Our target was an ester cyclase from Amycolatopsis.

Target sequence: MPTTRETVERFYAELFNGRRFDLIDELLTPDAVNHGPTDEPAREAVAGADRIVHESFSDAVLHVDDILVDGDKAAVRWTMTGTHDGDFLGTPATGKAIRMGATVVFGLRDGRIAELWPQLDFHGLIRQVTGA

Starting minibinder sequence: SREAEIRADQIASKLMQALFQAKMKGEKTEATIRRLARELGKELRKVIPDDPDHIREILREFLVVSGLPDQADDIIDEIMAQ

Predicted structure:
Amino acid sequence: MPTTRETVERFYAELFNGRRFDLIDELLTPDAVNHGPTDEPAREAVAGADRIVHESFSDAVLHVDDILVDGDKAAVRWTMTGTHDGDFLGTPATGKAIRMGATVVFGLRDGRIAELWPQLDFHGLIRQVTGA
Amino acid sequence: SREAEIRADQIASKLMQALFQAKMKGEKTEATIRRLARELGKELRKVIPDDPDHIREILREFLVVSGLPDQADDIIDEIMAQ
Repeated sequence: MPTTRETVERFYAELFNGRRFDLIDELLTPDAVNHGPTDEPAREAVAGADRIVHESFSDAVLHVDDILVDGDKAAVRWTMTGTHDGDFLGTPATGKAIRMGATVVFGLRDGRIAELWPQLDFHGLIRQVTGA
Repeated sequence: SREAEIRADQIASKLMQALFQAKMKGEKTEATIRRLARELGKELRKVIPDDPDHIREILREFLVVSGLPDQADDIIDEIMAQ
């Protein structure tokens, strides 16, 4: 049985960094919720976000800095690095190196992700692609 | 103040993330961008009401990344006049 830590590690190492988008069905429950600005289905949110990020920052790597686990909950701190080498939300590639930090809380059910609470430095990322 | 700047940054990140969500859903239209920009301006006025230049700067960043760089100043002027 996958532990909470193992599922979350695979989410970043294999799904995101390894581009294994087929793992969404294995790692997330069908009713998983992404608690962003508004709640939305997590499977769609993860698939769309990963695709947009890899298209905009083709060399993106998400570095997991900390994982803290308590039962079916996890808190992950990560740093994403990459190069703005593709279109990002309508902003043409700038060639700039980018770095974005985040903390994400996960809730698991039956070894799969059922909820995410991301706290992303999205404003910091936007400044890097628009500021010059 | 530092507390107001942190709250403004959090608001900006939230609204920029909403733009990202709209893109993922195929709903990143000019109407959606303008609605989100108005909400961003409204929320920023609550936390940094005495710093209109900072509000304008954040709105411009939002509108440029949204794909409306040429319209940004006009849209900002409309939002700030409200």

Every structure and every effect on binding described here came from computation, not experiment.

## Position 20 with 64

We began with Phe20→Trp and Val64→Ile in the binder, which together hurt predicted binding. In the starting design, our first reference, Phe20 reached from helix 1 into a hydrophobic pocket formed by the target's Ala49, Ile52, Phe88, Leu89 and Phe122. Val64, on binder helix 3, only grazed the target. The mutant could not be placed reliably; perhaps tryptophan was too large, though neither substitution was tested alone.

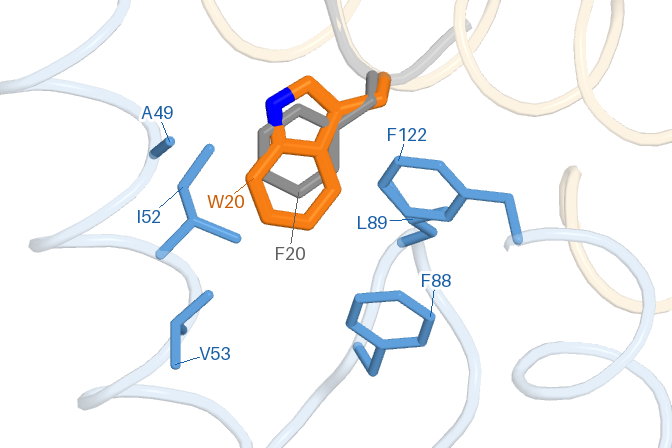
Phe20→Trp, with the old side chain in gray, the new one in orange, and target Ala49, Ile52, Val53, Phe88, Leu89 and Phe122 in blue. In every panel, a dashed line is a polar contact in that particular model; a bond that most other predictions lack is treated as absent in the text.

## Position 16 with 17

With Met16→Asn and Gln17→Leu installed in helix 1, the design was predicted to be a far inferior binder. Met16 had rested against target His123 and Ile126, and Gln17 against target Pro37, Leu120 and Phe122. No dependable complex emerged. Trading methionine for a short amide may have cost hydrophobic packing, but the branched leucine could also have fitted poorly.

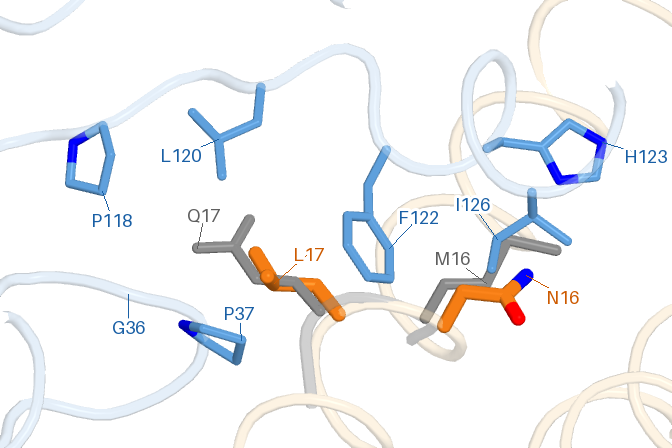
Met16→Asn and Gln17→Leu beside target Pro37, Leu120, Phe122, His123 and Ile126.

## Position 65

With Val65→Ile, the modelled binder held the target about as firmly as before. Both side chains lay against target Leu89, Ile126 and Thr130, so this helix 3 site apparently accepted an extra carbon without profiting from it. The reference kept valine.

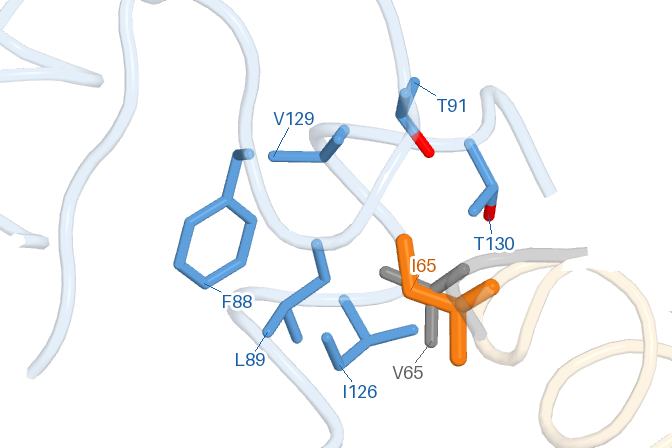
Val65→Ile among target Phe88, Leu89, Ile126 and Thr130.

## Position 12

Next came Ala12→Asn, and computed binding worsened greatly. The alanine's methyl group had sat on helix 1 against target His123, and the mutant had no trustworthy bound arrangement. There was probably little room for a larger, polar group beside that ring.

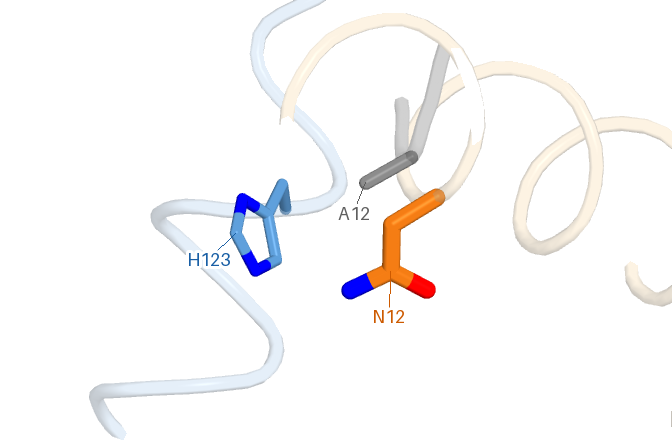
Ala12→Asn next to target His123.

## Position 21 with 66

Binding was computed for Gln21→Asn with Ser66→Pro, which hurt it badly. Binder Gln21 had hydrogen-bonded to the target's Glu40 and Thr38 backbone, while Ser66 only brushed target Leu89. The mutant's placement was uncertain. Asparagine has a shorter reach and proline tends to disrupt helices, so either could have been responsible.

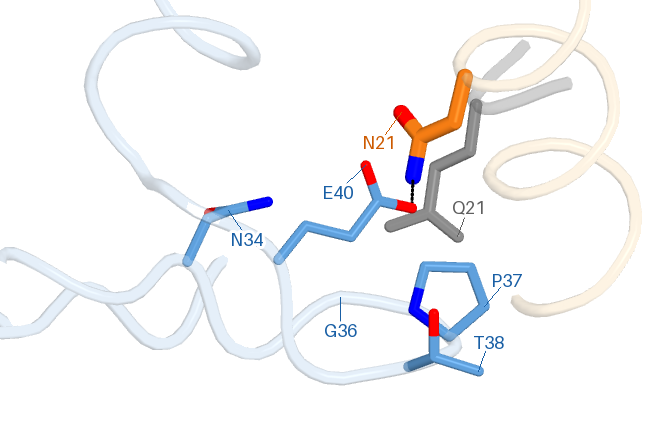
Gln21→Asn near target Pro37, Thr38 and Glu40.

## Position 19

Carrying Leu19→Ile, the design was expected to be an inferior binder. This helix 1 leucine had scarcely met target Leu89, and the mutant gave no reliable complex, so the contacts did not explain the loss.

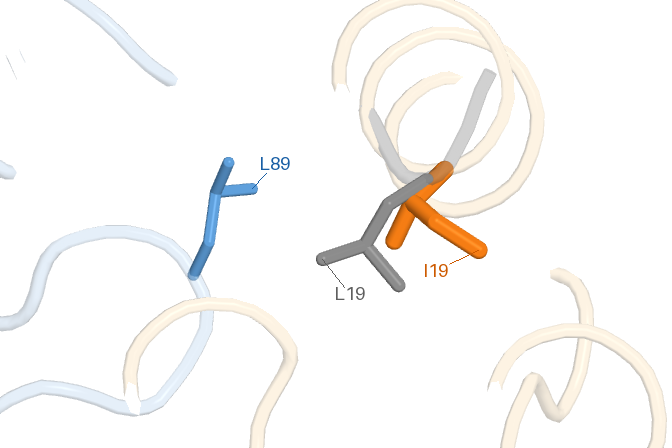
Leu19→Ile beside target Leu89.

## Position 24

With Met24→Ile, the binder was predicted to hold the target far more firmly. Methionine had stretched from helix 1 across Ala45, Gly48, Ala49 and Ile52 of a target helix, whereas isoleucine touched only Gly48 and Ala49. Why would a smaller footprint help? Glycine and alanine leave a shallow surface, and a compact, less flexible hydrophobic side chain may have settled there more easily. This mutant became the reference.

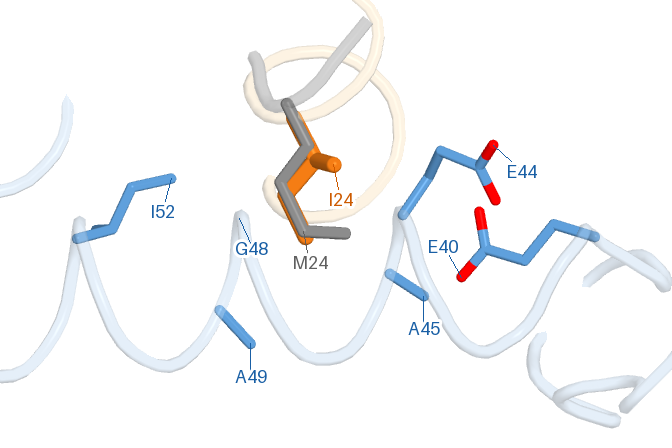
Met24→Ile facing target Ala45, Gly48, Ala49 and Ile52.

## Position 21 with 24

For Gln21→His with Ile24→Ser, the prediction was that binding worsened sharply. In the reference, Gln21 hydrogen-bonded to target Thr38 and Glu40, and Ile24 covered target Gly48 and Ala49. The new contacts could not be established. Small, polar serine plausibly gave up that cover, although histidine may have shared the blame.

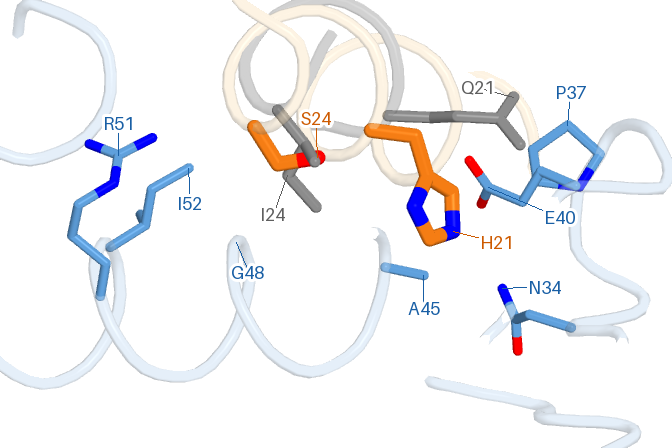
Gln21→His and Ile24→Ser with target Pro37, Glu40, Ala45, Gly48 and Ile52.

## Position 12 with 20

The pair Ala12→Leu and Phe20→Ile was evaluated next, and it greatly hurt predicted binding. Leu12 kept target His123 and added Ile126. Ile20, however, retained only Leu89 and Phe122 of the target pocket, losing Ala49, Ile52 and Phe88. Binder Met16 and Ile58 also came away from target His123. An underfilled pocket and crowding around the histidine were both plausible causes.

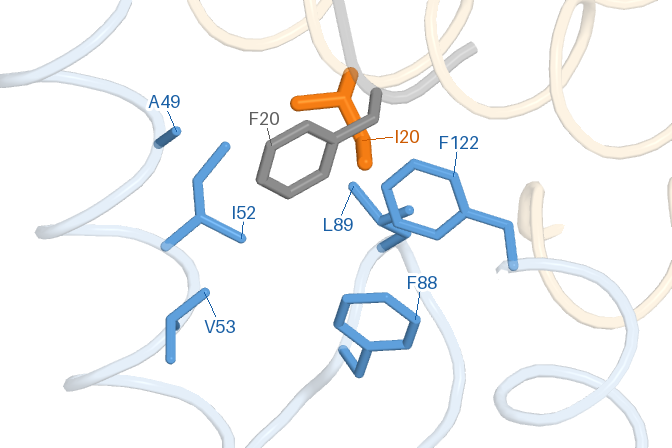
Phe20→Ile among target Ala49, Ile52, Phe88, Leu89 and Phe122.

## Position 9

With Asp9→Tyr in helix 1, the design was modelled as a poorer binder. Aspartate had hydrogen-bonded to target His123 but sat near the like charge of target Asp121. Tyrosine leaned on both and hydrogen-bonded to Asp121 and the target's Gly124 backbone. Yet the bond to His123 vanished, as did binder Ser13's bond to the target Phe122 backbone and binder Phe20's contact with target Leu89. Those losses may have outweighed the relief of repulsion.

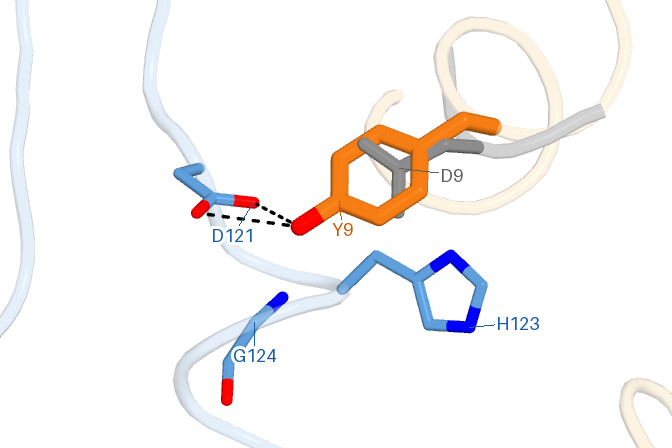
Asp9→Tyr beside target Asp121, His123 and Gly124.

## Position 12 with 21

With Ala12→Ser and Gln21→Leu, the binder's computed hold on the target was much weaker. No convincing complex was found. Serine put a hydroxyl where a methyl had met target His123, and leucine's side chain could not supply glutamine's hydrogen bonds to target Thr38 and Glu40. Either change in polarity might have mattered.

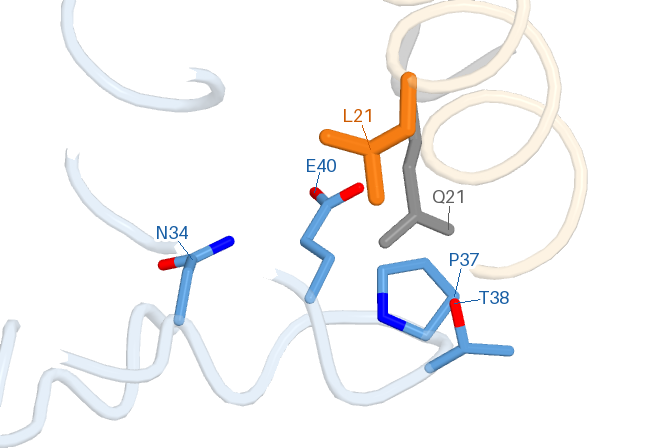
Gln21→Leu near target Asn34, Pro37, Thr38 and Glu40.

## Position 9 with 28

Then came Asp9→His with Lys28→Met, and predicted binding improved greatly. His9 shed the negative charge and hydrogen-bonded to target Asp121 while, unlike tyrosine, keeping the bond to target His123. In a binder loop, Met28 settled against target Leu89, which lysine had hardly reached.

Elsewhere, binder Leu19 gained contact with Leu89 as Phe20 lost it, and the backbone of binder Val65 formed hydrogen bonds to target Gly90 and Thr91. Both substitutions made chemical sense, but their contributions could not be separated. They joined Ile24 in the new reference.

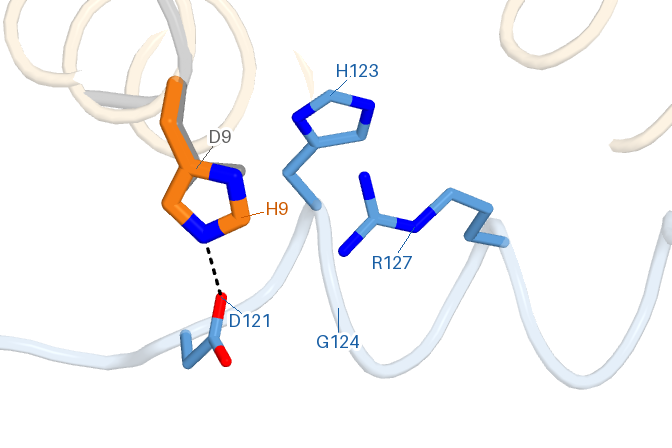
Asp9→His with target Asp121, His123, Gly124 and Arg127.

## Position 25

Binding was computed for Lys25→His, which neither helped nor hurt appreciably. This helix 1 lysine had formed a salt bridge with target Glu40. Histidine instead hydrogen-bonded to target Glu40 and Glu44 and rested against the latter, apparently an even trade. Lysine stayed.

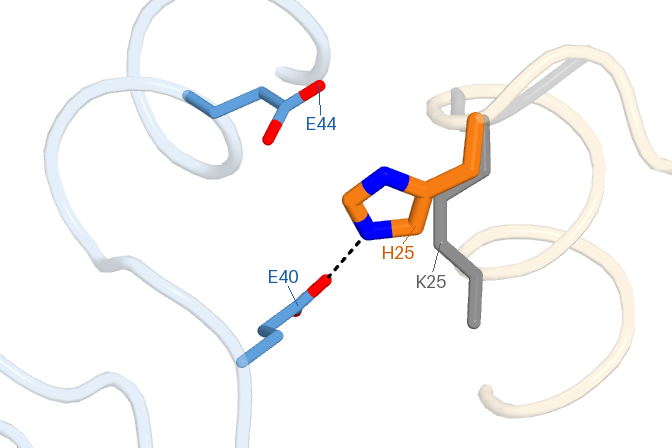
Lys25→His facing target Glu40 and Glu44.

## Position 65 again

With Val65→His installed, the design was predicted to be a much poorer binder. Histidine still touched target Phe88, Leu89, Ile126 and Thr130 and hydrogen-bonded to Thr91, but the backbone bonds to target Gly90 and Thr91 were gone. Binder Leu19 and Val64 lost their packing too. The larger, polar ring probably unsettled this region, and a new salt bridge from binder Glu57 to target Arg127 did not make up for it.

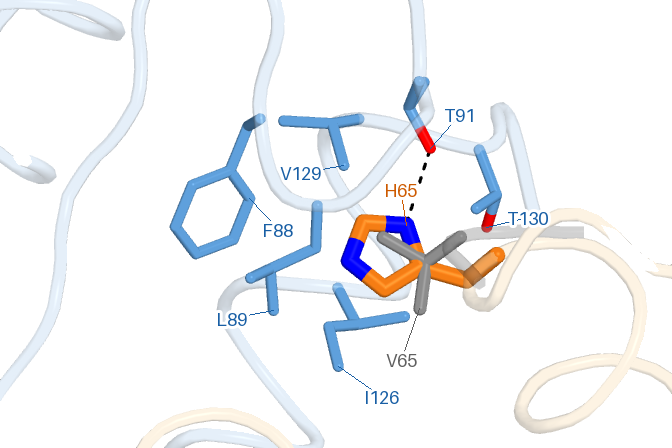
Val65→His among target Phe88, Leu89, Thr91, Ile126 and Thr130.

## Position 25 with 61

With Lys25→Gln and Glu61→Gln, the binder was expected to hold on about as firmly as the reference. Gln25 replaced the salt bridge to target Glu40 with a hydrogen bond. On helix 3, Gln61 kept the bond to target His123 while its packing moved from target Arg127 to Ala132. Neutral polar groups seemed adequate here, but neither was carried forward.

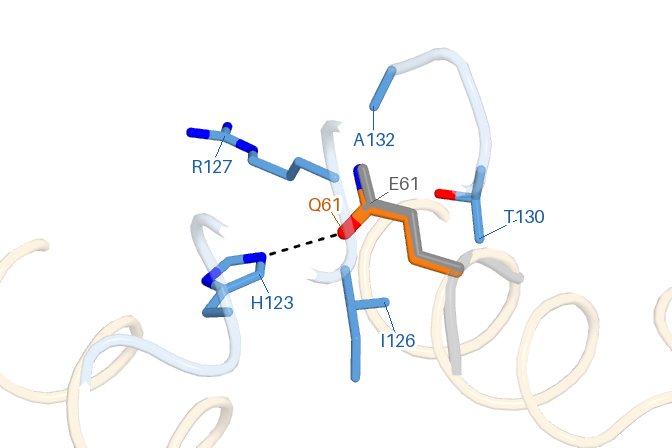
Glu61→Gln near target His123, Arg127 and Ala132.

## Position 19 with 61

As for Leu19→Phe with Glu61→Leu, modelled binding worsened severely. Leu19 had lain against target Leu89, and Glu61 had hydrogen-bonded to target His123 and touched Arg127. With no credible complex to inspect, we could only suspect the bulk of phenylalanine, the loss of a polar partner for His123, or both.

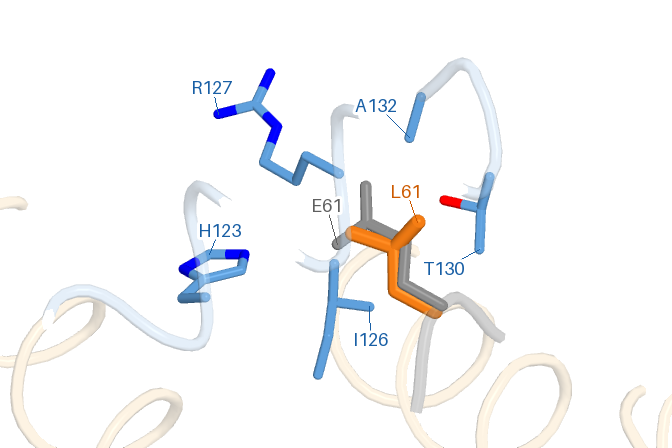
Glu61→Leu beside target His123, Ile126, Arg127 and Thr130.

## Position 19 with 66

Evaluated together, Leu19→Met and Ser66→Tyr did great harm to predicted binding. Serine had only skimmed target Gly90, whereas Tyr66 pressed on target Leu89. Met19 made no lasting target contact, and binder Met28 lost Leu89. Binder Phe20 regained Leu89 but lost target Phe88, and binder Lys23 left target Ile52. Tyrosine may have displaced its neighbours, though its effect was not isolated.

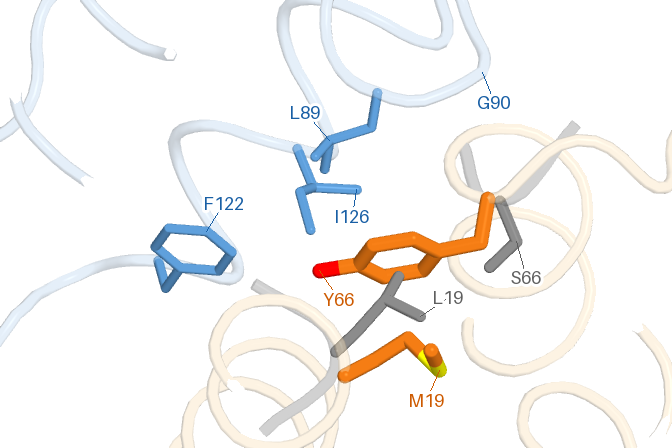
Leu19→Met and Ser66→Tyr with target Leu89, Gly90, Phe122 and Ile126.

## Position 65 revisited

With Val65→Arg in place, the design was computed to be a far inferior binder. Valine had nestled among target Phe88, Leu89, Ile126 and Thr130, and the mutant could not be positioned with any certainty. A long, charged side chain presumably suited this largely nonpolar patch poorly, in keeping with what we saw for histidine and isoleucine.

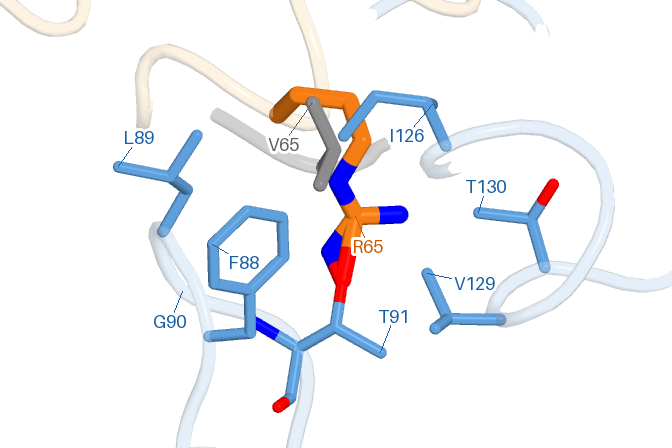
Val65→Arg among target Phe88, Leu89, Gly90, Thr91, Ile126 and Thr130.

## What the predictions favored

The best design overall carried Asp9→His, Met24→Ile and Lys28→Met, and was predicted to bind far better than the start, with a confidently modelled interface.

Final sequence: SREAEIRAHQIASKLMQALFQAKIKGEMTEATIRRLARELGKELRKVIPDDPDHIREILREFLVVSGLPDQADDIIDEIMAQ

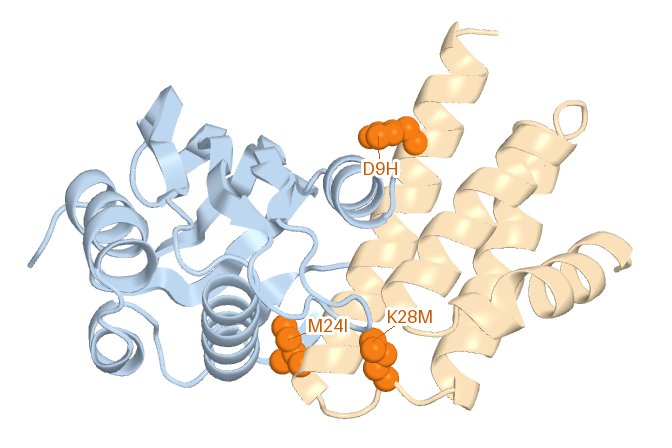
The whole final complex, with the target in pale blue, the binder in pale orange, and the side chains that differ from the start as orange spheres.

So what did this target want? The predictions favored a closely fitted hydrophobic centre on binder helices 1 and 3. That meant phenylalanine at 20 for the pocket by target Ile52, Phe88 and Phe122, compact isoleucine at 24 over target Gly48 and Ala49, and valine or isoleucine at 65. Binder Leu19 and Met28 gathered around target Leu89, while small Ala12 and nonpolar Met16 lay against target His123.

Around that centre, they favored polar partners. Histidine at binder position 9, tested only alongside Met28, linked target Asp121 and His123. Binder positions 25 and 61 tolerated neutral residues that still hydrogen-bonded to target Glu40 and His123, respectively. Binder Gln21 seemed worth keeping, though it was never changed alone and in the final model only rested on target Pro37.

The predictions argued against asparagine at binder position 12, isoleucine at 19, tyrosine at 9, and histidine or arginine at 65. Paired substitutions also cautioned against resizing Phe20, putting short polar residues at 16 or 24, and placing proline or tyrosine at 66. Above all, they favored side chains that fitted without disturbing their neighbours over those that simply touched more of the target.